# Shaping an antibody interface on a bacterial EIIA domain

The target was the EIIA domain of the beta-glucoside-specific EIIBCA component from Bacillus subtilis, part of the phosphotransferase system for sugar uptake. The site combined hydrophobic strand residues with charged loops and helices, and the binder was an antibody Fv.

Target sequence: DGVFSAGVMGKGFAIEPEEGEVVSPVRGSVTTIFKTKHAIGITSDQGAEILIHIGLDTVKLEGQWFTAHIKEGDKVAPGDPLVSFDLEQIKAAGYDVITPVIVTN

Starting antibody: VH: EVQLVQSGAEVKKPGSSVKVSCKASGGSFSKYIISWVRQAPGQGLEWMGGIILEFGAINYAQKFQGRVTITADESTSTAYMELSSLRSEDTAVYYCAREIREKDGLALSWGQGTLVTVSS VL: NFMLTQPHSVSESPGKTVTISCTRSSGFIFLYNVYWYQQRPGSAPTTVIYRSNKRLSGVPDRFSGSIDSSSNSASLTISGLKTEDEADYYCQSLDDELKADVFGGGTKLTVL

Folding the sequences together gives this model.
């Protein structure tokens, strides 16, 4: 839960999260969850391939402060929780938390 | 202020190994992210690998996988890069660099460089 | 697995403005921070820009960084060129999958 602001990026948008939870924007299936849980790939029921990337360069946190609620192969609906993260600790460590949501195909 | 002081220049024969040290001062060593970057004469910067000390995570560039070893000693606040099976094309200046905390994020601070010359 | 492509050299007169480009060959440049380093002959690199558009403390405000998502590129702009700006400039970004830093090929700036 939180207030998101989004930018226009052609093939998607970006969210500046105020709370540390990312939910599915679509109905589909999880095709990828990175080992470090900072990025998630979803293929929608209509075939759109969506990448959600939590923060910039956050792979360097080695999964610290990220908790996945889904696994590869899971079916999801709009609003279903995907990943929780500790927004304040990530920002305190020097990382941007802006979260691009991109259609990759 | 964070300072990185590297070991001195070395002349090595082909087939041997070199181990370059990078001693850090300032800040907490266990929070360091340390990268190793080399530069052959007249050439650009080439990332070799890095270590994220907090997590013990080490990553190497594919080109150097199997020849490079990155280690660290917290008791001396020193990181090391060892390159084995040296060839003449390994002649380069080897830099260590450390991520430092700036107001708006993370930036690199660079060591002074260590010249390694590989010749017979 | 991507490349960062920079022009090999650029030149411009003192007092003018130069822009050095850094184009990412695959993936999206805006998903990762872009860094810019200055290296004078015989010296170690020094950071000029971090977090894509932030100047390191002590760097003159005539240096600026930007991202252009439509061309998938980053730029370093130096206004009011001085002869002391003559150096090699490198961009750098992260390969998320390999957890590896990728450097551009470098750009030699000549101030004539």

All structures and binding effects were computed, and none was measured. Numbering is sequential along each chain, and residues with no heavy-chain or light-chain label belong to the target. Each design was compared with the parent sequence, the best one up to that point.

## The heavy-chain loops and their light-chain neighbours

The first design combined heavy-chain Phe55→Lys and heavy-chain Leu106→Ile. The phenylalanine had rested against target Leu61, Glu62 and Gln64, and the leucine against Gly94 and Tyr95. The pair scored slightly below the parent sequence. Both replacements kept those partners, and lysine hydrogen-bonded to Gln64. However, heavy-chain Glu54 lost its own bond there and heavy-chain Ile52 left Lys60, which may have outweighed the gains.

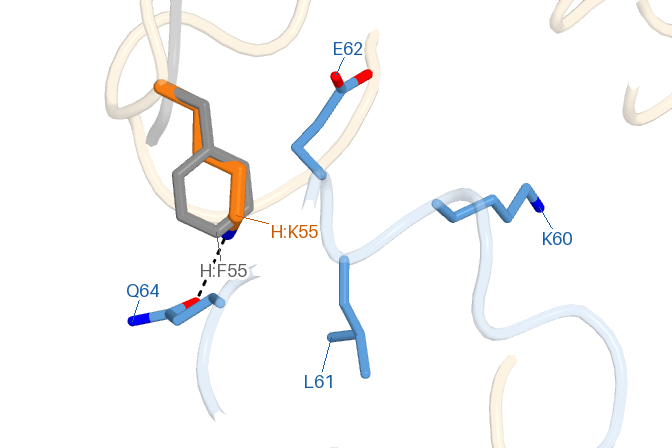
Heavy-chain Phe55→Lys beside Leu61, Glu62 and Gln64, with the old side chain gray, the new one orange and target residues blue. These views use one predicted model apiece and draw its polar contacts as dashes; only those that persist from model to model count as bonds in the text.

Next came heavy-chain Glu99→Arg and Arg101→Ile, with light-chain Tyr32→Arg and Lys99→Phe. The glutamate and lysine had formed salt bridges with target Lys60 and Glu62 respectively, the arginine had bonded to the Ala92 backbone, and the tyrosine had grazed the site. This design was predicted to bind far worse. No reliable complex emerged, so contacts could not be read, but removing both salt bridges and putting a positive charge near Lys60 was a plausible cause.

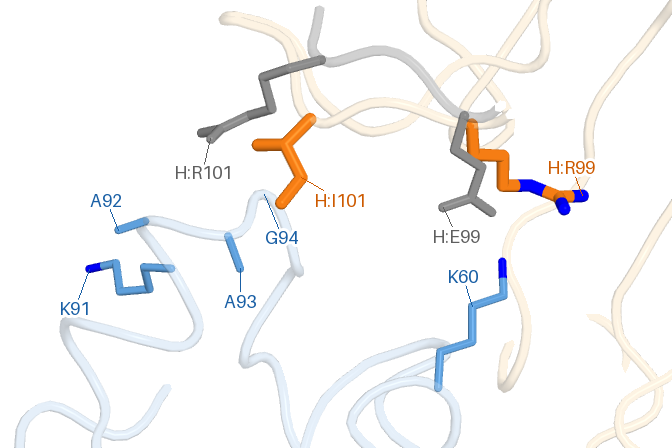
Heavy-chain Glu99→Arg and Arg101→Ile with target Lys60, Ala92 and Gly94.

Heavy-chain Phe55→Thr removed the ring beside Leu61, while light-chain Asn33→Tyr and Tyr35→Asn replaced a hydrogen-bonding partner and a marginal neighbour of Asp57. Predicted affinity hardly moved. The new tyrosine bonded to target Asp96, but threonine only brushed the surface, so a gain may have cancelled a loss.

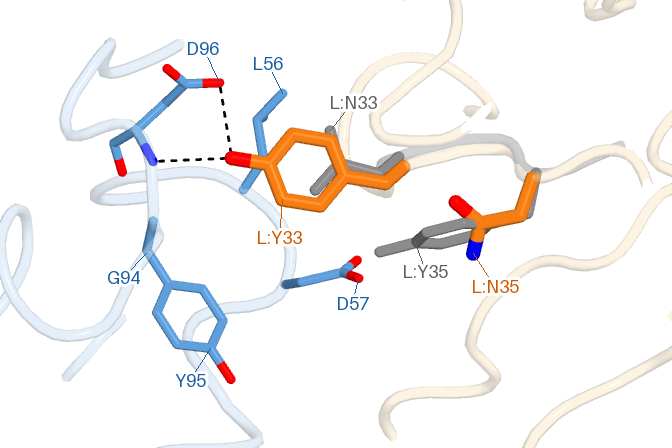
Light-chain Asn33→Tyr and Tyr35→Asn near target Leu56, Asp57 and Asp96.

## The light-chain loops along the strands

Heavy-chain Glu54→Gln altered a hydrogen-bond partner of Gln64, and light-chain Phe30→Val shrank a residue lying on Met9 and Ile102. The design scored about level with the parent sequence, still the starting antibody. Glutamine lost the bond, while valine settled against target Phe4, Val8 and Met9, suggesting that this hydrophobic patch did not require an aromatic partner.

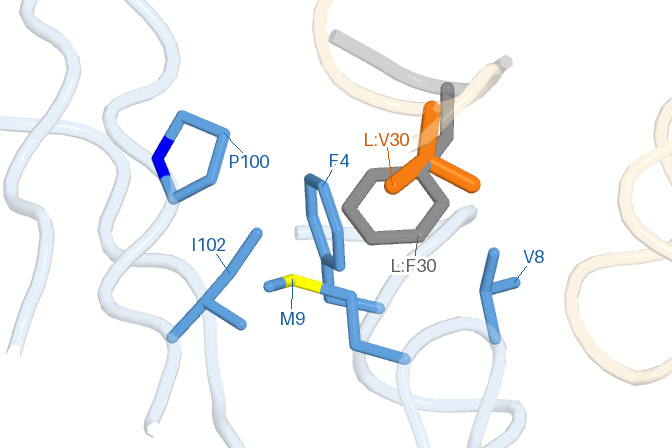
Light-chain Phe30→Val with target Phe4, Val8, Met9 and Ile102.

Heavy-chain Arg101→Lys and light-chain Asp96→Glu both preserved charge. The arginine had contacted Ala92 and Gly94, and the aspartate had hydrogen-bonded to His38 and His53 beside Val59. Together the changes were expected to enhance affinity, and both were carried forward. Lysine kept the bond to the Ala92 backbone, while glutamate kept both histidine bonds and also lay against His38. Its longer reach may have helped, although neither change was tested alone.

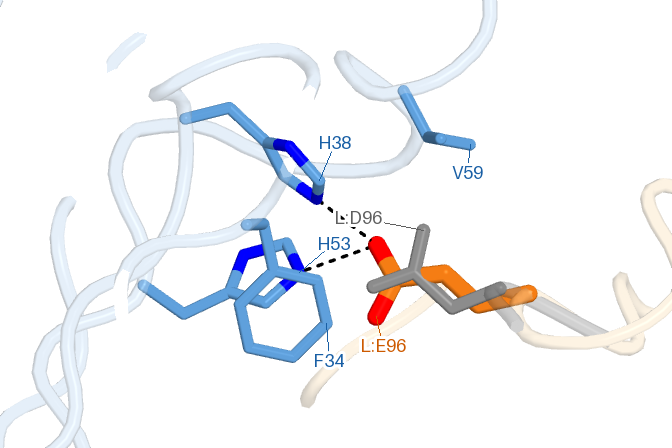
Light-chain Asp96→Glu beside target His38, His53 and Val59.

Light-chain Tyr32→Asn, Asn33→Lys and Glu96→Ser followed. The tyrosine had skimmed Asp57, the asparagine had bonded to it, and the glutamate had held the histidine pair. This design scored far below the new parent sequence. Serine made neither histidine bond, a likely cost that fresh bonds from the new asparagine to Asp57 and from lysine to the Gly94 backbone apparently could not repay.

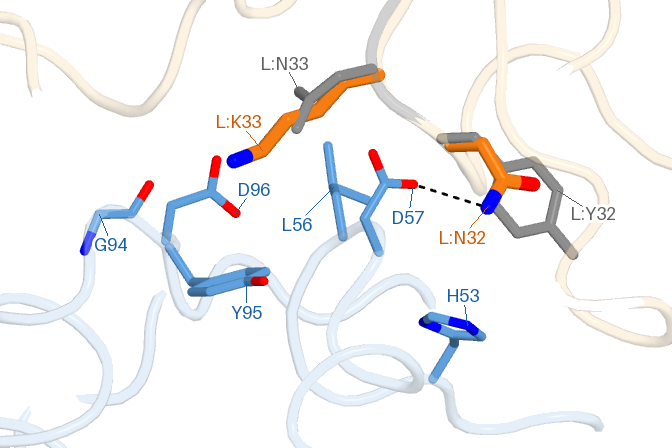
Light-chain Tyr32→Asn and Asn33→Lys near target Leu56, Asp57 and Gly94.

## Both chains around Asp57, Lys60 and Gln64

Light-chain Tyr32→Asn reappeared with heavy-chain Ala57→Asn and Leu106→Met. The alanine had touched Glu62, and the leucine Gly94 and Tyr95. The combination was predicted to bind worse, though with some doubt. The light-chain and heavy-chain asparagines bonded to Asp57 and Glu62 respectively, but methionine lost Tyr95. Because polar groups must shed water to pair up, the new bonds may have been worth less than the lost packing.

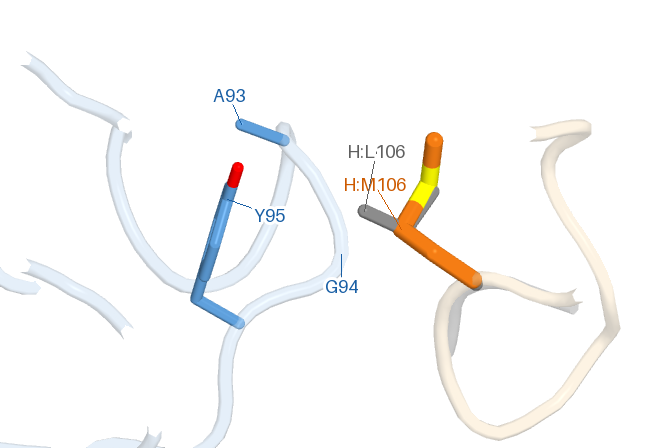
Heavy-chain Leu106→Met beside target Ala93, Gly94 and Tyr95.

Light-chain Phe30→Ile and Asn33→Asp replaced the ring on Ile102 and the amide bonded to Asp57. Expected affinity stayed about the same. Isoleucine shifted onto Phe4 and Met9, and aspartate kept the backbone hydrogen bond to Asp57 while bringing two negative charges close. Any repulsion seemed to be tolerated or offset.

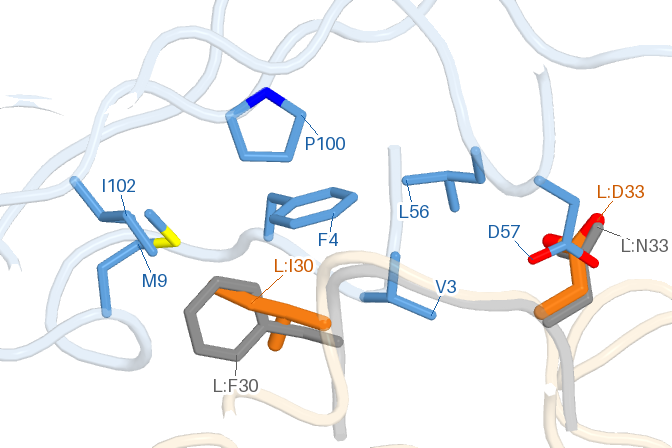
Light-chain Phe30→Ile and Asn33→Asp with target Phe4, Met9 and Asp57.

Light-chain Phe30→Ile and Asn33→Asp were then joined by heavy-chain Ile52→Phe and Glu54→Lys, at positions that had touched Lys60 and bonded to Gln64 respectively. The design was predicted to bind better, and all four changes entered the parent sequence. Lysine bonded to Gln64, phenylalanine only grazed Lys60 and Tyr95, and the new isoleucine lay on Val8 and Ile102. Since the light-chain pair alone had been neutral, the heavy-chain pair probably made the difference in this setting. Replacing an acid near target Glu62 could have helped, but the contacts offered no clear explanation.

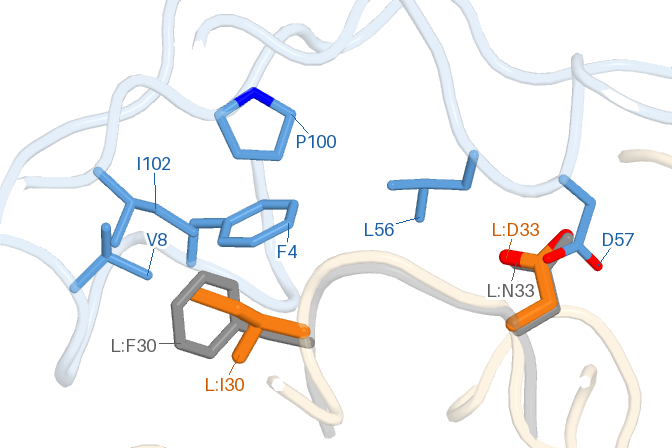
Light-chain Phe30→Ile and Asn33→Asp with target Val8, Asp57 and Ile102.

Heavy-chain Lys54→Leu, Phe55→Lys and Leu106→Tyr changed partners of Gln64, Leu61 and Tyr95 respectively, while light-chain Leu31→Thr shortened a side chain spanning His53, Pro100 and Ile102. These changes were expected to reduce affinity sharply. The hydrogen bond to Gln64 disappeared, the other replacements lost touch with Leu61, Tyr95 and Ile102, and heavy-chain Glu99 lost its salt bridge to Lys60. The damage was probably cumulative.

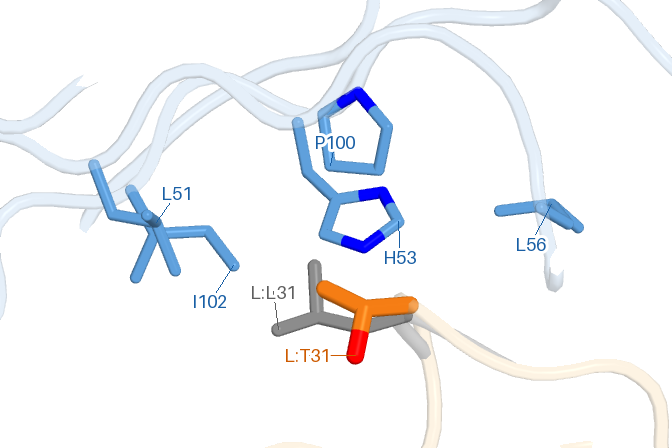
Light-chain Leu31→Thr near target His53, Pro100 and Ile102.

## The periphery and the Gly94 loop

Heavy-chain Ser30→Arg, Ile34→Thr and Leu108→Lys involved residues without lasting target contact. The design scored slightly above the parent sequence and replaced it. The new residues also stayed off the target, but backbone-to-backbone hydrogen bonds appeared from heavy-chain Leu106 to Gly94 and from light-chain Leu31 to Asp57. An indirect adjustment of the loops was one possible reason.

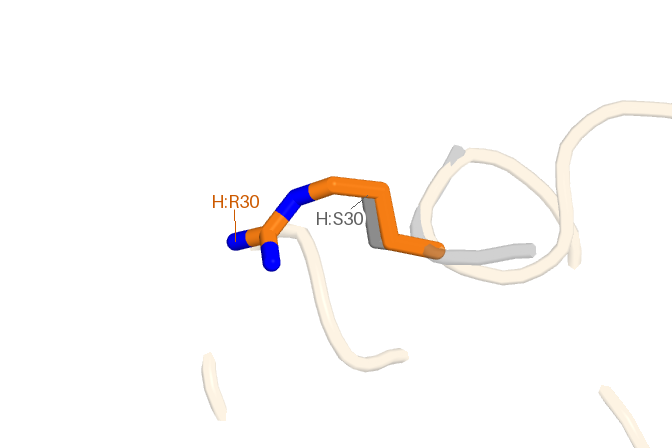
Heavy-chain Ser30→Arg, with no target residue near enough to show.

Heavy-chain Ile33→Glu, Thr34→Ile and Lys101→Ile came with light-chain Glu97→Gln. The old isoleucine had leaned on Lys60 and the lysine on Ala93 and Gly94, while the other two had no stable contacts. Predicted binding was essentially unchanged. The new glutamate formed a salt bridge with Lys60, perhaps balanced by looser contact at heavy-chain position 101 and the loss of the bond from light-chain Leu31 to Asp57.

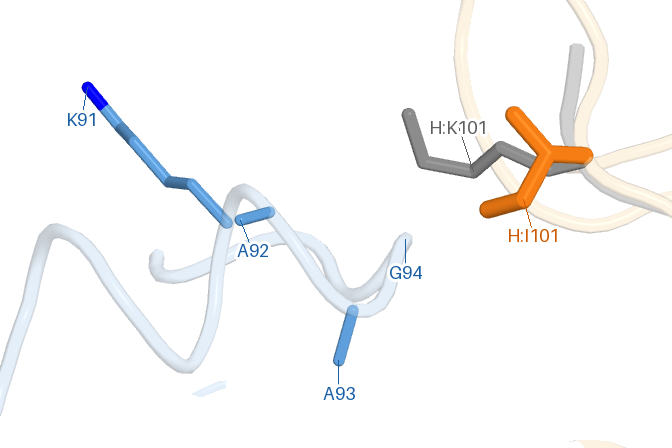
Heavy-chain Lys101→Ile beside target Ala92, Ala93 and Gly94.

Heavy-chain Phe52→Val trimmed the ring that grazed Lys60 and Tyr95, and light-chain Arg51→Trp replaced a residue bonded to the Tyr95 backbone and lying against target Asp96. The design scored roughly even with the parent sequence. Valine made no lasting contact, while tryptophan covered Tyr95 and Asp96 and bonded to the Gly94 backbone. Either large hydrogen-bond donor seemed to suit this loop.

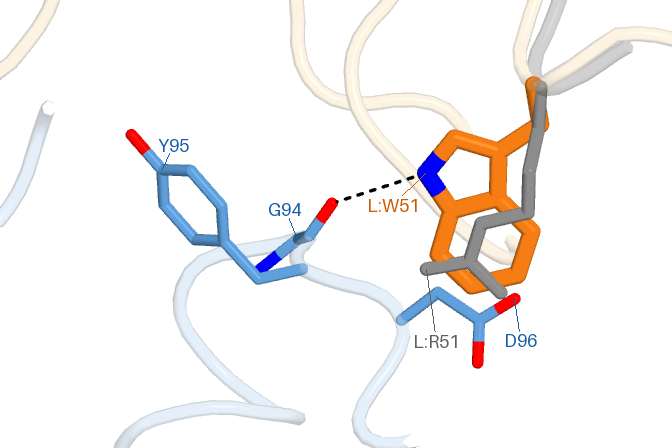
Light-chain Arg51→Trp beside target Gly94, Tyr95 and Asp96.

Heavy-chain Tyr32→Leu and Gly105→Asn altered faint contacts with Ala93 and Gly94, and light-chain Leu31→Met changed the residue on His53, Pro100 and Ile102. No appreciable effect on affinity was predicted. The heavy-chain replacements remained peripheral. Methionine traded Pro100 for Leu51 and kept the backbone bond to Asp57, apparently filling the same hydrophobic role.

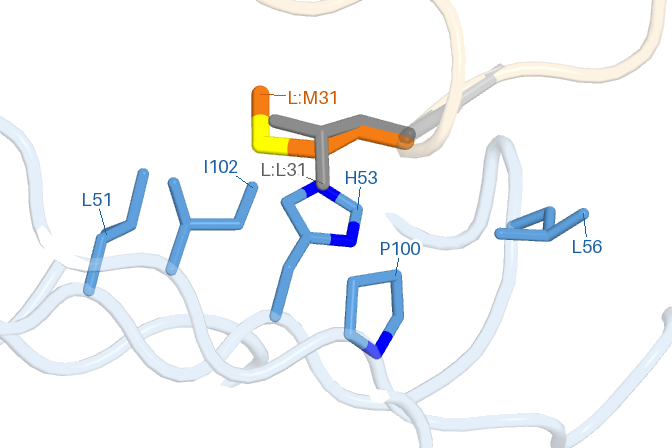
Light-chain Leu31→Met with target Leu51, His53, Pro100 and Ile102.

## The interface as a whole

The best design carried heavy-chain Ser30→Arg, Ile34→Thr, Ile52→Phe, Glu54→Lys, Arg101→Lys and Leu108→Lys, with light-chain Phe30→Ile, Asn33→Asp and Asp96→Glu. It was predicted to bind far better than the starting antibody, through a confidently modelled interface.

Final antibody: VH: EVQLVQSGAEVKKPGSSVKVSCKASGGSFRKYITSWVRQAPGQGLEWMGGIFLKFGAINYAQKFQGRVTITADESTSTAYMELSSLRSEDTAVYYCAREIKEKDGLAKSWGQGTLVTVSS VL: NFMLTQPHSVSESPGKTVTISCTRSSGFIILYDVYWYQQRPGSAPTTVIYRSNKRLSGVPDRFSGSIDSSSNSASLTISGLKTEDEADYYCQSLDEELKADVFGGGTKLTVL

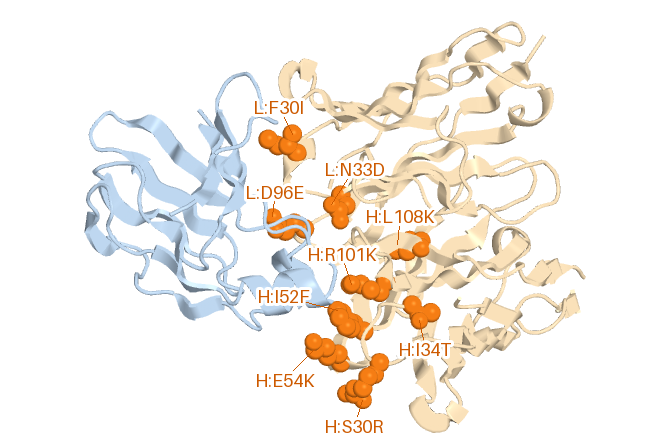
The final complex, with the target pale blue, the antibody pale orange and side chains that differ from the start as orange spheres.

On the light chain, the predictions favored an acid at position 96, glutamate in the best design, to reach target His38 and His53. Hydrophobic residues at light-chain positions 28, 30 and 31 covered the patch around Ile102, with some freedom of shape at the latter two. Light-chain positions 31 and 33 held Asp57 through backbone bonds, a large donor at light-chain position 51 met the Gly94 loop, and light-chain Lys99 paired with Glu62.

On the heavy chain, they favored glutamate at 99 opposite target Lys60, a hydrogen-bonding residue such as lysine at 54 beside Gln64, phenylalanine at 55 against Leu61, and leucine at 106 on Gly94 and Tyr95. Because changes came in groups, these assignments remained inferences. The predictions argued against dismantling the salt bridges, shortening the histidines' partner to serine, or giving up several packing contacts at once, and an added hydrogen bond or salt bridge did not reliably improve a design.